# An antibody Fv at the C-terminal end of ThiS

We began with an antibody Fv modelled against the thiamine biosynthesis protein ThiS, from Bacillales.

The target: MQVLINGVTMTIPIDTNTVVQLLEHLKLNKELAIVEVNQVILQPEERDNTPIKEQDKIEIVQFVGGG

The starting design: VH: QVQLQESGPGLVKPSETLSLTCTVSGFSNKHYTIHWVRQAPGKGLEWLGVISYSGTAYYNTPFTSRLTISVDTSKNQFSLKLSSVTAADTAVYYCARTDFLDPIHWGQGTLVTVSS VL: EIVLTQSPDFQSVTPKEKVTITCRASQSVDFFFHWYQQKPDQSPKLLIKHADDLMSGIPSRFSGSGSGTDFTLTINSLEAEDAATYYCQQDMTLPLTFGQGTKLEIK

Predicted complex (target, then binder):
């Protein structure tokens, strides 16, 4: 499945069904990020119930980054 | 190795537009974001805004009418424009890069003085 | 917006002594809270992320604690090179905000 993350196409597992699962795939599940899906900013509690679809436009914004 | 370099004129006249460029090099992925932060002489740090490689930007509220952050993806260059400047806009301006798996990288900063 | 208030604003400290800097948030930031060190004419340097995660290459004399609204940076045995200004920062919500800074000097 392909999605746009920060304007760049990323291939993710086809069973990545929610924003929480996407964040787990990216190893960001313990990091805070500001997440916007199709121009809607999500609260952290909305991430479990927000579906991911082919070609969704996702913005993930961090200040400190990983590492 | 990731490198960030701020550049622009060191002196800007009041009421004019401050323009800065942050050039980013030394990495392979494009999922990063660029933050702009400034620090007036002898003062603390002030977050101005952030932009992703997509061109989507978020601004600190006091700056929404004067500040534009943009990206030229063909040059890996991020730009800051602050209009209608006053002496209160005199500061060191930093760009900083964040990425999913790398810690934050700060540029060296560039001093912009607003003076007649 | 979330206001971060540091204490003290300034402290003059003898080498090898313990230093404690506090930061209070105007509303909960959970653990989305970070400490930076900035030496004169240098960019900020991330010391501790997520309240207590010491960054690679930072000496073990630095530690952080707290969650929610009350956070502490501790320098267990101060060294001369630790003279700097220290900032707390939150990224729980936009706008990202910093504390006003704590300047440490060496006696």
């Amino acid at each position: 499945m392909q999605v746009l993350i920060n304007g760049v196409t990323m291939t993710i597992p086809i069973d990545t069904n929610t924003v929480v699962q996407l964040l787990e795939h990216l190893k960001l599940n313990k990091e805070l990020a500001i997440v916007e899906v199709n121009q809607v900013i999500l609260q952290p509690e909305e991430r479990d119930n927000t579906p991911i679809k082919e070609q969704d436009k996702i913005e993930i914004v961090q200040f400190v980054g990983g590492g | 190795q990731v490198q960030l370099q701020e550049s622009g004129p060191g002196l800007v006249k009041p009421s004019e537009t401050l323009s800065l460029t942050c050039t980013v090099s030394g990495f392979s992925n494009k999922h990063y974001t660029i933050h702009w932060v400034r620090q007036a002489p002898g003062k603390g740090l002030e977050w101005l805004g952030v932009i992703s490689y997509s061109g989507t930007a978020y601004y600190n509220t006091p700056f929404t009418s004067r500040l534009t952050i943009s990206v030229d993806t063909s040059k890996n260059q991020f730009s800051l424009k602050l209009s209608s400047v006053t002496a209160a806009d005199t500061a060191v301006y930093y760009c900083a890069r964040t990425d999913f798996l790398d810690p934050i990288h700060w540029g060296q900063g560039t001093l912009v003085t607003v003076s007649s | 917006e979330i206001v971060l208030t540091q204490s003290p604003d300034f402290q003059s400290v003898t080498p090898k002594e313990k230093v404690t800097i506090t930061c209070r948030a105007s509303q909960s930031v959970d653990f989305f809270f970070h400490w930076y060190q900035q030496k004169p004419d240098q960019s900020p340097k991330l010391l501790i992320k997520h309240a207590d995660d010491l960054m690679s290459g930072i000496p073990s004399r630095f530690s952080g604690s707290g969650s929610g609204t009350d956070f502490t940076l501790t320098i267990n045995s101060l060294e001369a090179e630790d003279a700097a200004t220290y900032y707390c920062q939150q990224d729980m919500t936009l706008p990202l905000t910093f504390g006003q800074g704590t300047k440490l000097e060496i006696k």

Every structure and every shift in binding came from computation, not measurement. HC and LC mark the binder's heavy and light chains, each numbered sequentially, and residues without a chain label belong to the target.

The design sat around the target's last strand and tail. F63 lay between the antibody chains, surrounded by residues including HC H35, HC W106, LC Q89 and LC L96. The third HC loop hydrogen-bonded to the tail's backbone and set HC F100 against I5, L26, L28 and I60, while the second met N6, E59 and V61.

## The rim and the last strand

Our first variant was LC M92→R, replacing a methionine that only grazed L32. If this mutation was introduced, the prediction went, binding would improve. The arginine rested against P44, and LC H50 gained a hydrogen bond to the K30 backbone. A long, charged side chain may have suited this glutamate-rich rim. The variant became the parent sequence, the base for further mutations.

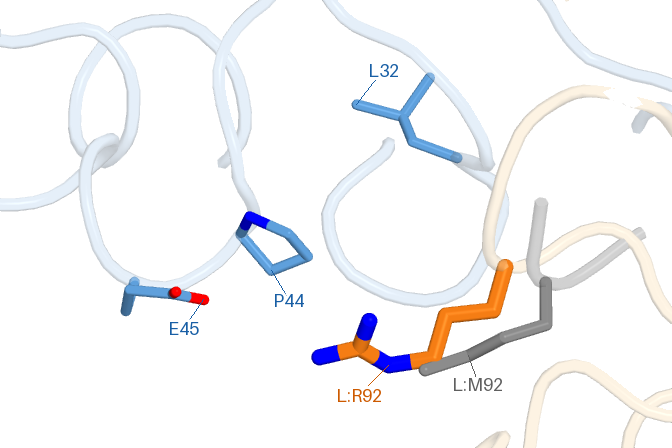
LC M92→R near L32, P44 and E45, with the old side chain gray, the new one orange and target residues blue. Only one of the repeated predictions is pictured each time, with dashes for its possible hydrogen bonds; a bond that most other predictions lack is treated as absent in the text.

Next came HC Y58→R with HC I104→L. The tyrosine had hydrogen-bonded to E36 and touched I41 and V61; the isoleucine had lain against F63 and V64. Binding-wise, the variant was predicted to be impaired, so the parent sequence stood. The Fv sat differently, and neither new residue held a lasting contact. Either mutation could have spoiled the hydrophobic fit.

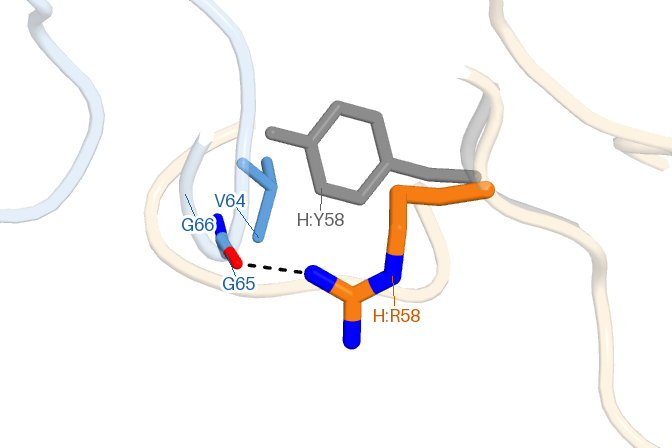
HC Y58→R with V64, G65 and G66, the old binder overlaid on the new pose.

A single change, HC T33→H, was made at a threonine that hydrogen-bonded to the Q62 backbone. The computed outcome for binding was a decline, and the parent sequence stayed. The complex could not be modelled reliably, so crowding by the larger ring was only a guess.

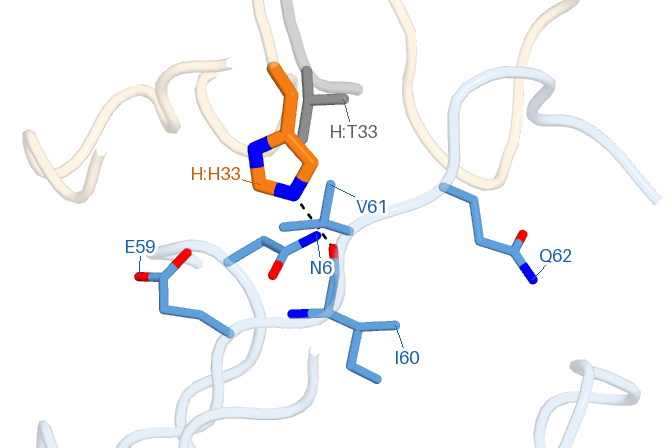
HC T33→H near N6, E59, V61 and Q62.

HC Y58→F removed the hydroxyl that bonded to E36, and HC L101→I altered a residue whose backbone paired with G67. Predicted engagement of the target intensified, giving us a new parent sequence. The phenylalanine still touched E36, I41 and V61, the isoleucine merely brushed the tail, and HC F100 gained contact with L26. The hydroxyl seemed dispensable, though neither mutation could be credited alone.

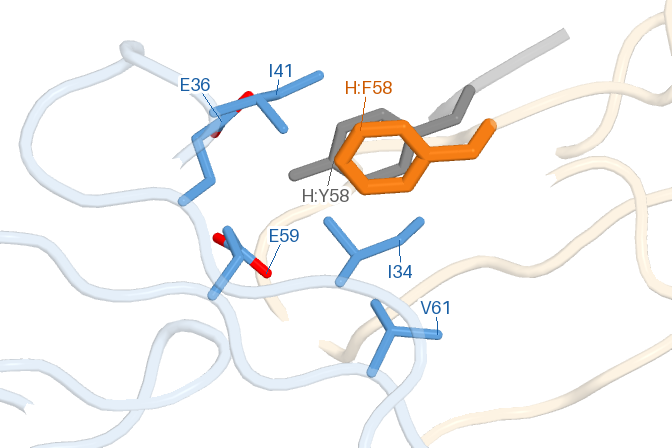
HC Y58→F among I34, E36, I41 and V61.

## Around N6 and the tail

We then had HC S52→A, LC F31→Y and LC L96→P together. The serine had touched N6 and bonded to E59, the phenylalanine had no stable partner, and the leucine had met F63. Owing to these mutations, the modelled complex strengthened greatly, and all were carried forward. Alanine kept N6 but lost E59, tyrosine stayed unengaged, and proline still met F63. LC D91 and LC R92 gained hydrogen bonds to the backbones of V64 and E31, respectively. Perhaps proline reshaped their loop, but its effect was not isolated.

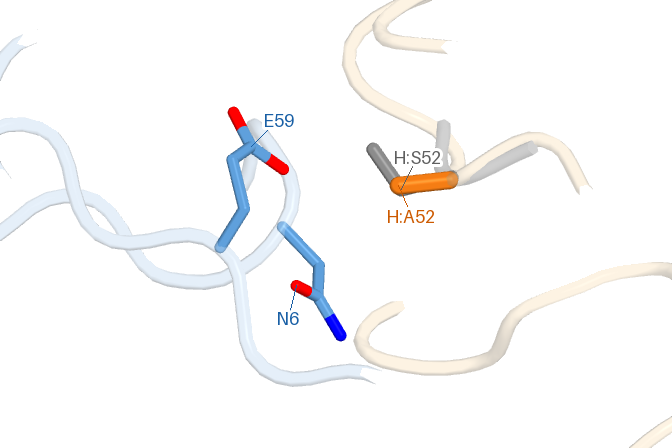
HC S52→A beside N6 and E59.

HC H31→W, HC T56→Y and HC I101→T changed residues that hydrogen-bonded to N6, E59 and G67, respectively. If these went in, binding was expected to weaken sharply, so the parent sequence held. Tryptophan kept the N6 bond, but tyrosine touched E59 without bonding, and threonine only skimmed the tail. HC F58 lost I34 and V61, possibly displaced by the tyrosine.

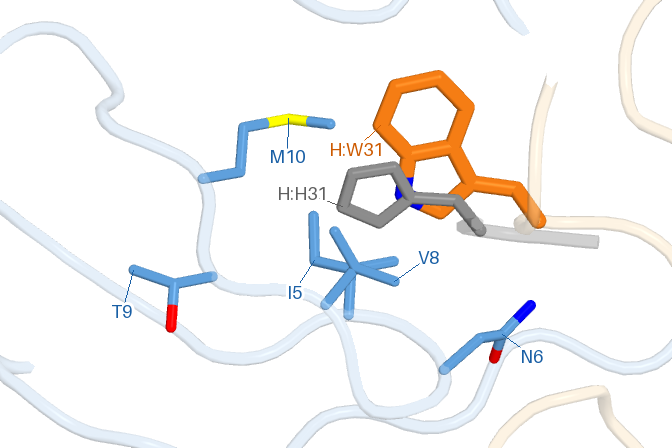
HC H31→W near I5, N6, V8 and M10.

Another variant paired HC H31→Y with HC I104→P. The histidine had touched V8 and M10; the isoleucine had touched F63 and paired with the V64 backbone. Binding-wise, this one was severely impaired in the prediction and was dropped. Tyrosine preserved the histidine's contacts, whereas proline lost F63 and the V64 bond. Proline has no backbone NH to donate, which made it the likelier cause.

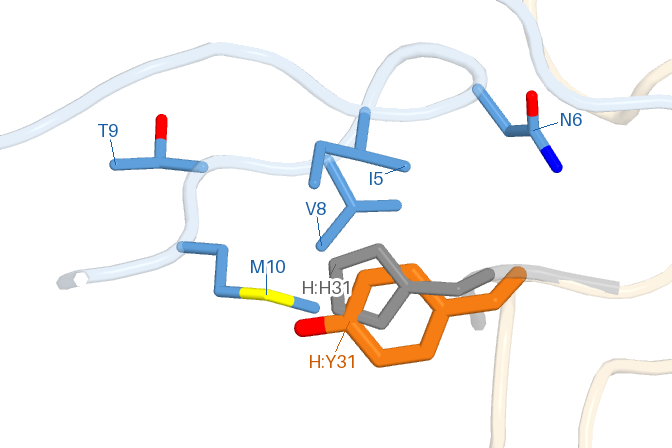
HC H31→Y near I5, N6, V8 and M10.

Three changes were made next: HC T33→L, HC F58→Y and LC R92→G. The threonine had made only glancing contacts, the phenylalanine had covered I34, I41 and V61, and the arginine had formed a salt bridge with E31. The predicted outcome for binding was a steep decline, and none was kept. Leucine reached V61 and Q62, but tyrosine and glycine held nothing steadily. Since tyrosine had made contact there earlier, leucine's bulk or the missing arginine may have mattered more.

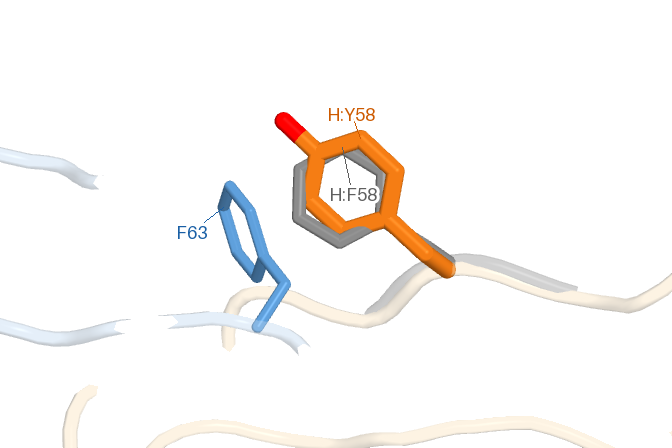
HC F58→Y with F63, the old binder overlaid on the new pose.

HC Y53→F and HC P103→E replaced residues resting on V8 and G66, respectively. Computed engagement persisted essentially unchanged, and we kept the parent sequence. Phenylalanine still met V8, glutamate touched V64 and G66, and LC R92 lost its salt bridge. Both positions appeared tolerant, unless opposing effects cancelled.

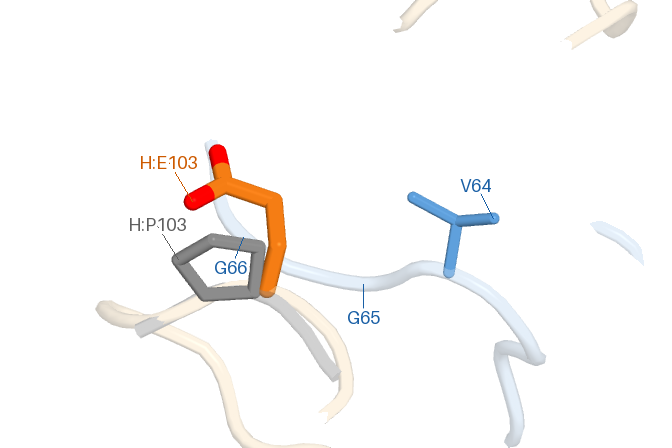
HC P103→E beside V64, G65 and G66.

Then came HC H31→F, HC T33→S and HC F100→I. The histidine had lain on V8 and M10, the threonine had hardly touched the target, and the phenylalanine had covered I5, L26, L28 and I60. Owing to this set, the modelled complex weakened greatly, and the variant was discarded. The new phenylalanine met N6, G7 and E59, and serine met V61. Isoleucine kept only I60 from the hydrophobic patch, suggesting it was too short to span it.

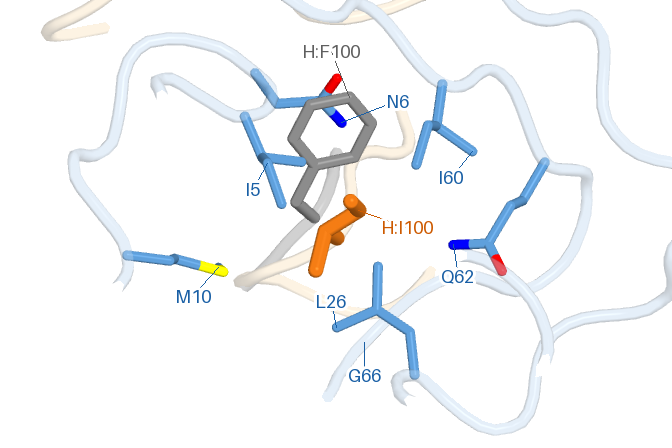
HC F100→I with I5, N6, L26 and I60, the old binder overlaid on the new pose.

## The F63 pocket and its neighbours

HC H35→I came with LC R92→N. The histidine had lined the F63 pocket and bonded to the Q62 backbone, while the arginine had held E31. If both were introduced, predicted binding would fall substantially, so neither went forward. The Fv shifted, with isoleucine against G65 and the asparagine's backbone bonded to N29. Losing either polar anchor might have allowed the move.

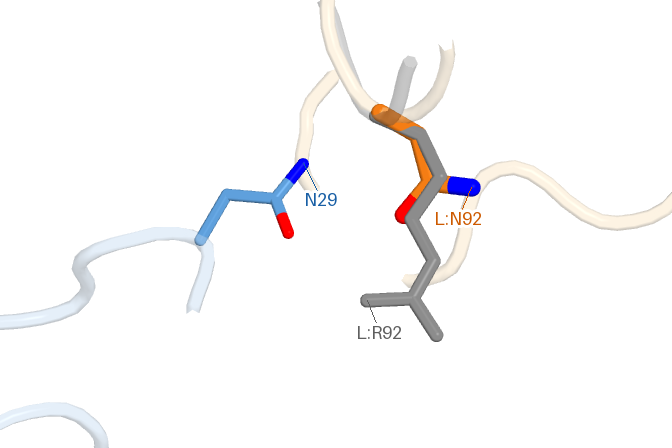
LC R92→N with N29, the old binder overlaid on the new pose.

HC H31→Y returned alongside LC D91→N. The histidine had met N6, V8 and M10; the aspartate had touched F63 and bonded to the V64 backbone. Binding-wise, the variant was computed to be heavily impaired, and was set aside. In an altered pose, tyrosine bonded to E59, and asparagine to N29 and G65. The aspartate may have helped position the tail, though this pairing could not establish that.

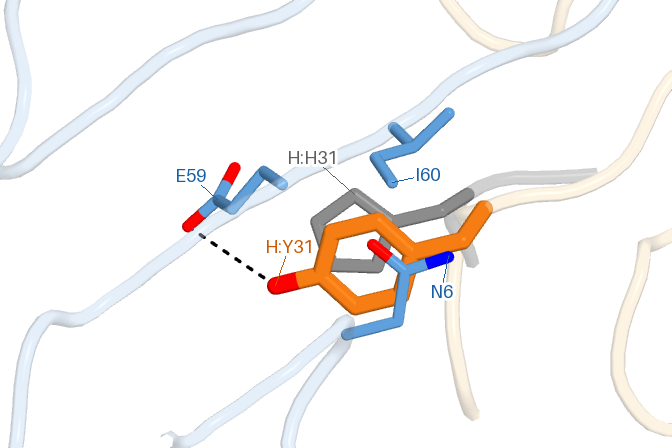
HC H31→Y with N6, E59 and I60, the old binder overlaid on the new pose.

A lone change, HC F58→L, removed the ring lying over I34, I41 and V61. The outcome for predicted binding was a large decline, leaving the parent sequence in place. The complex rearranged, and leucine touched F63 instead. Hydrophobicity alone seemed insufficient here; the surface probably needed a broad, flat ring.

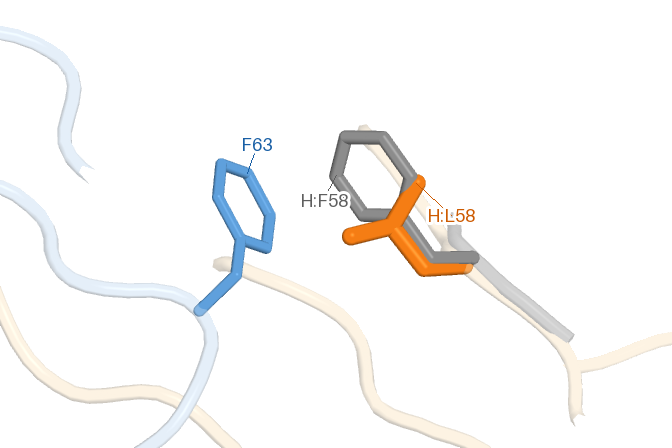
HC F58→L with F63, the old binder overlaid on the new pose.

LC Q89→V shortened a side chain that touched F63. Modelled engagement waned, and the glutamine stayed. Valine still reached F63, but LC F32 lost L32 and LC R92 lost its bond to the E31 backbone. A branched residue in the pocket may have nudged the neighbouring loops.

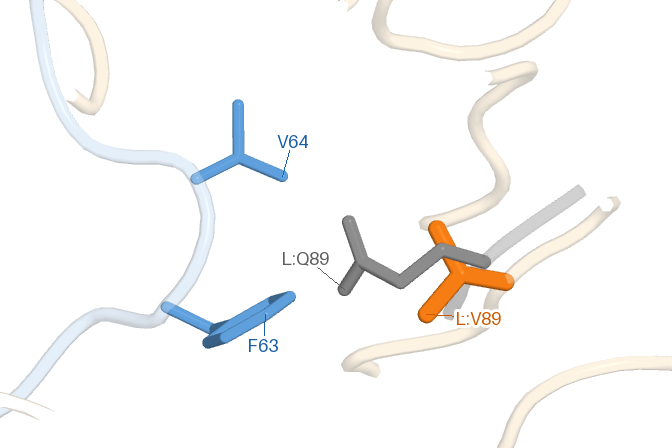
LC Q89→V beside F63 and V64.

## E59 and the patch around L26

HC A52→S and HC I101→L restored two starting residues. The alanine had touched N6, and the isoleucine had paired with the G67 backbone. Owing to these mutations, the complex was predicted to strengthen, and this became the parent sequence. Serine regained E59, leucine leaned on K27, and HC F100 gained a backbone bond to G66. The restored hydroxyl or a better-seated loop could have explained the gain.

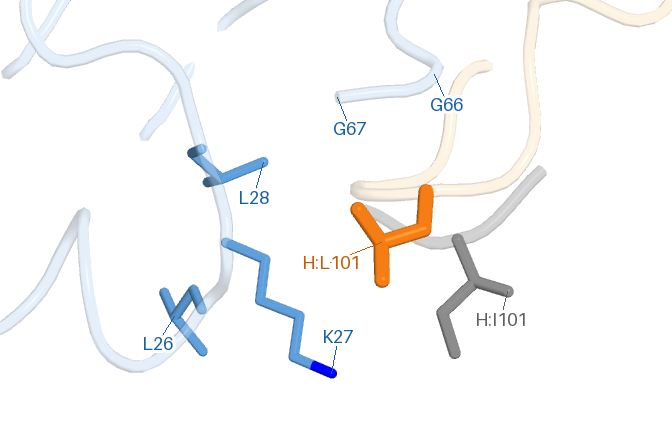
HC I101→L near L26, K27, L28 and G67.

HC S52→Q, HC F100→W and LC F32→K came together. The serine had bonded to E59, HC F100 had covered the hydrophobic patch, and LC F32 had touched N29, E31 and L32. If all were introduced, binding was expected to weaken drastically, so the parent sequence remained. Glutamine bonded to N6 and I60 instead, tryptophan traded L26 and I60 for M10, and lysine found no regular partner. Extra bulk or the lost LC ring may have been responsible.

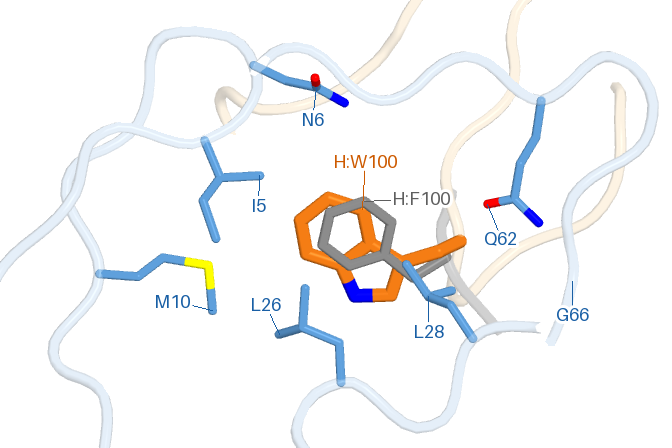
HC F100→W near I5, M10, L26 and L28.

## The whole interface

The best design overall: VH: QVQLQESGPGLVKPSETLSLTCTVSGFSNKHYTIHWVRQAPGKGLEWLGVISYSGTAFYNTPFTSRLTISVDTSKNQFSLKLSSVTAADTAVYYCARTDFLDPIHWGQGTLVTVSS VL: EIVLTQSPDFQSVTPKEKVTITCRASQSVDYFFHWYQQKPDQSPKLLIKHADDLMSGIPSRFSGSGSGTDFTLTINSLEAEDAATYYCQQDRTLPPTFGQGTKLEIK

It carried HC Y58→F, LC F31→Y, LC M92→R and LC L96→P. Its predicted binding was far better than the start's, and its interface was modelled with confidence.

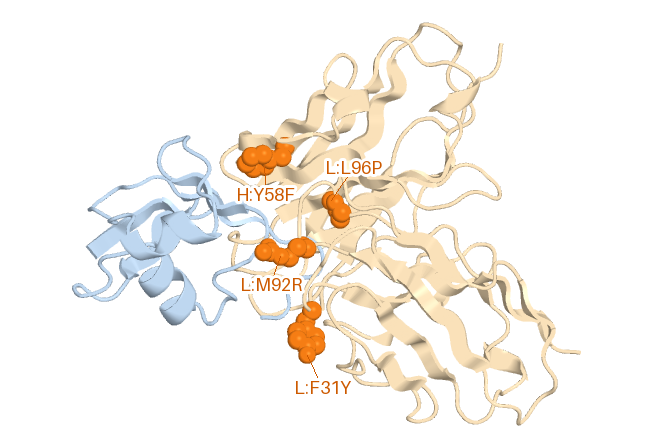
The final complex, with the target pale blue, the binder pale orange and side chains that differ from the start as orange spheres.

So what did this target want? The predictions favored an enclosed pocket for F63, lined by hydrophobic residues along with HC H35 and LC Q89. They favored holding the tail by its backbone, through HC F100, HC I104 and LC D91. On either side they favored phenylalanines, HC F58 over I34 and V61, and HC F100 across I5, L26, L28 and I60. At the polar edges, the best design offered E59 small hydroxyls, HC S52 and HC S54, and offered E31 a positive charge, LC R92.

The clearest things to avoid, each tested alone, were leucine at HC 58, valine at LC 89 and, with less structural certainty, histidine at HC 33. Larger rings at HC 31, proline at HC 104 and replacements for HC F100 or HC H35 also fared poorly in the predictions, but always alongside other mutations, so those warnings remained tentative.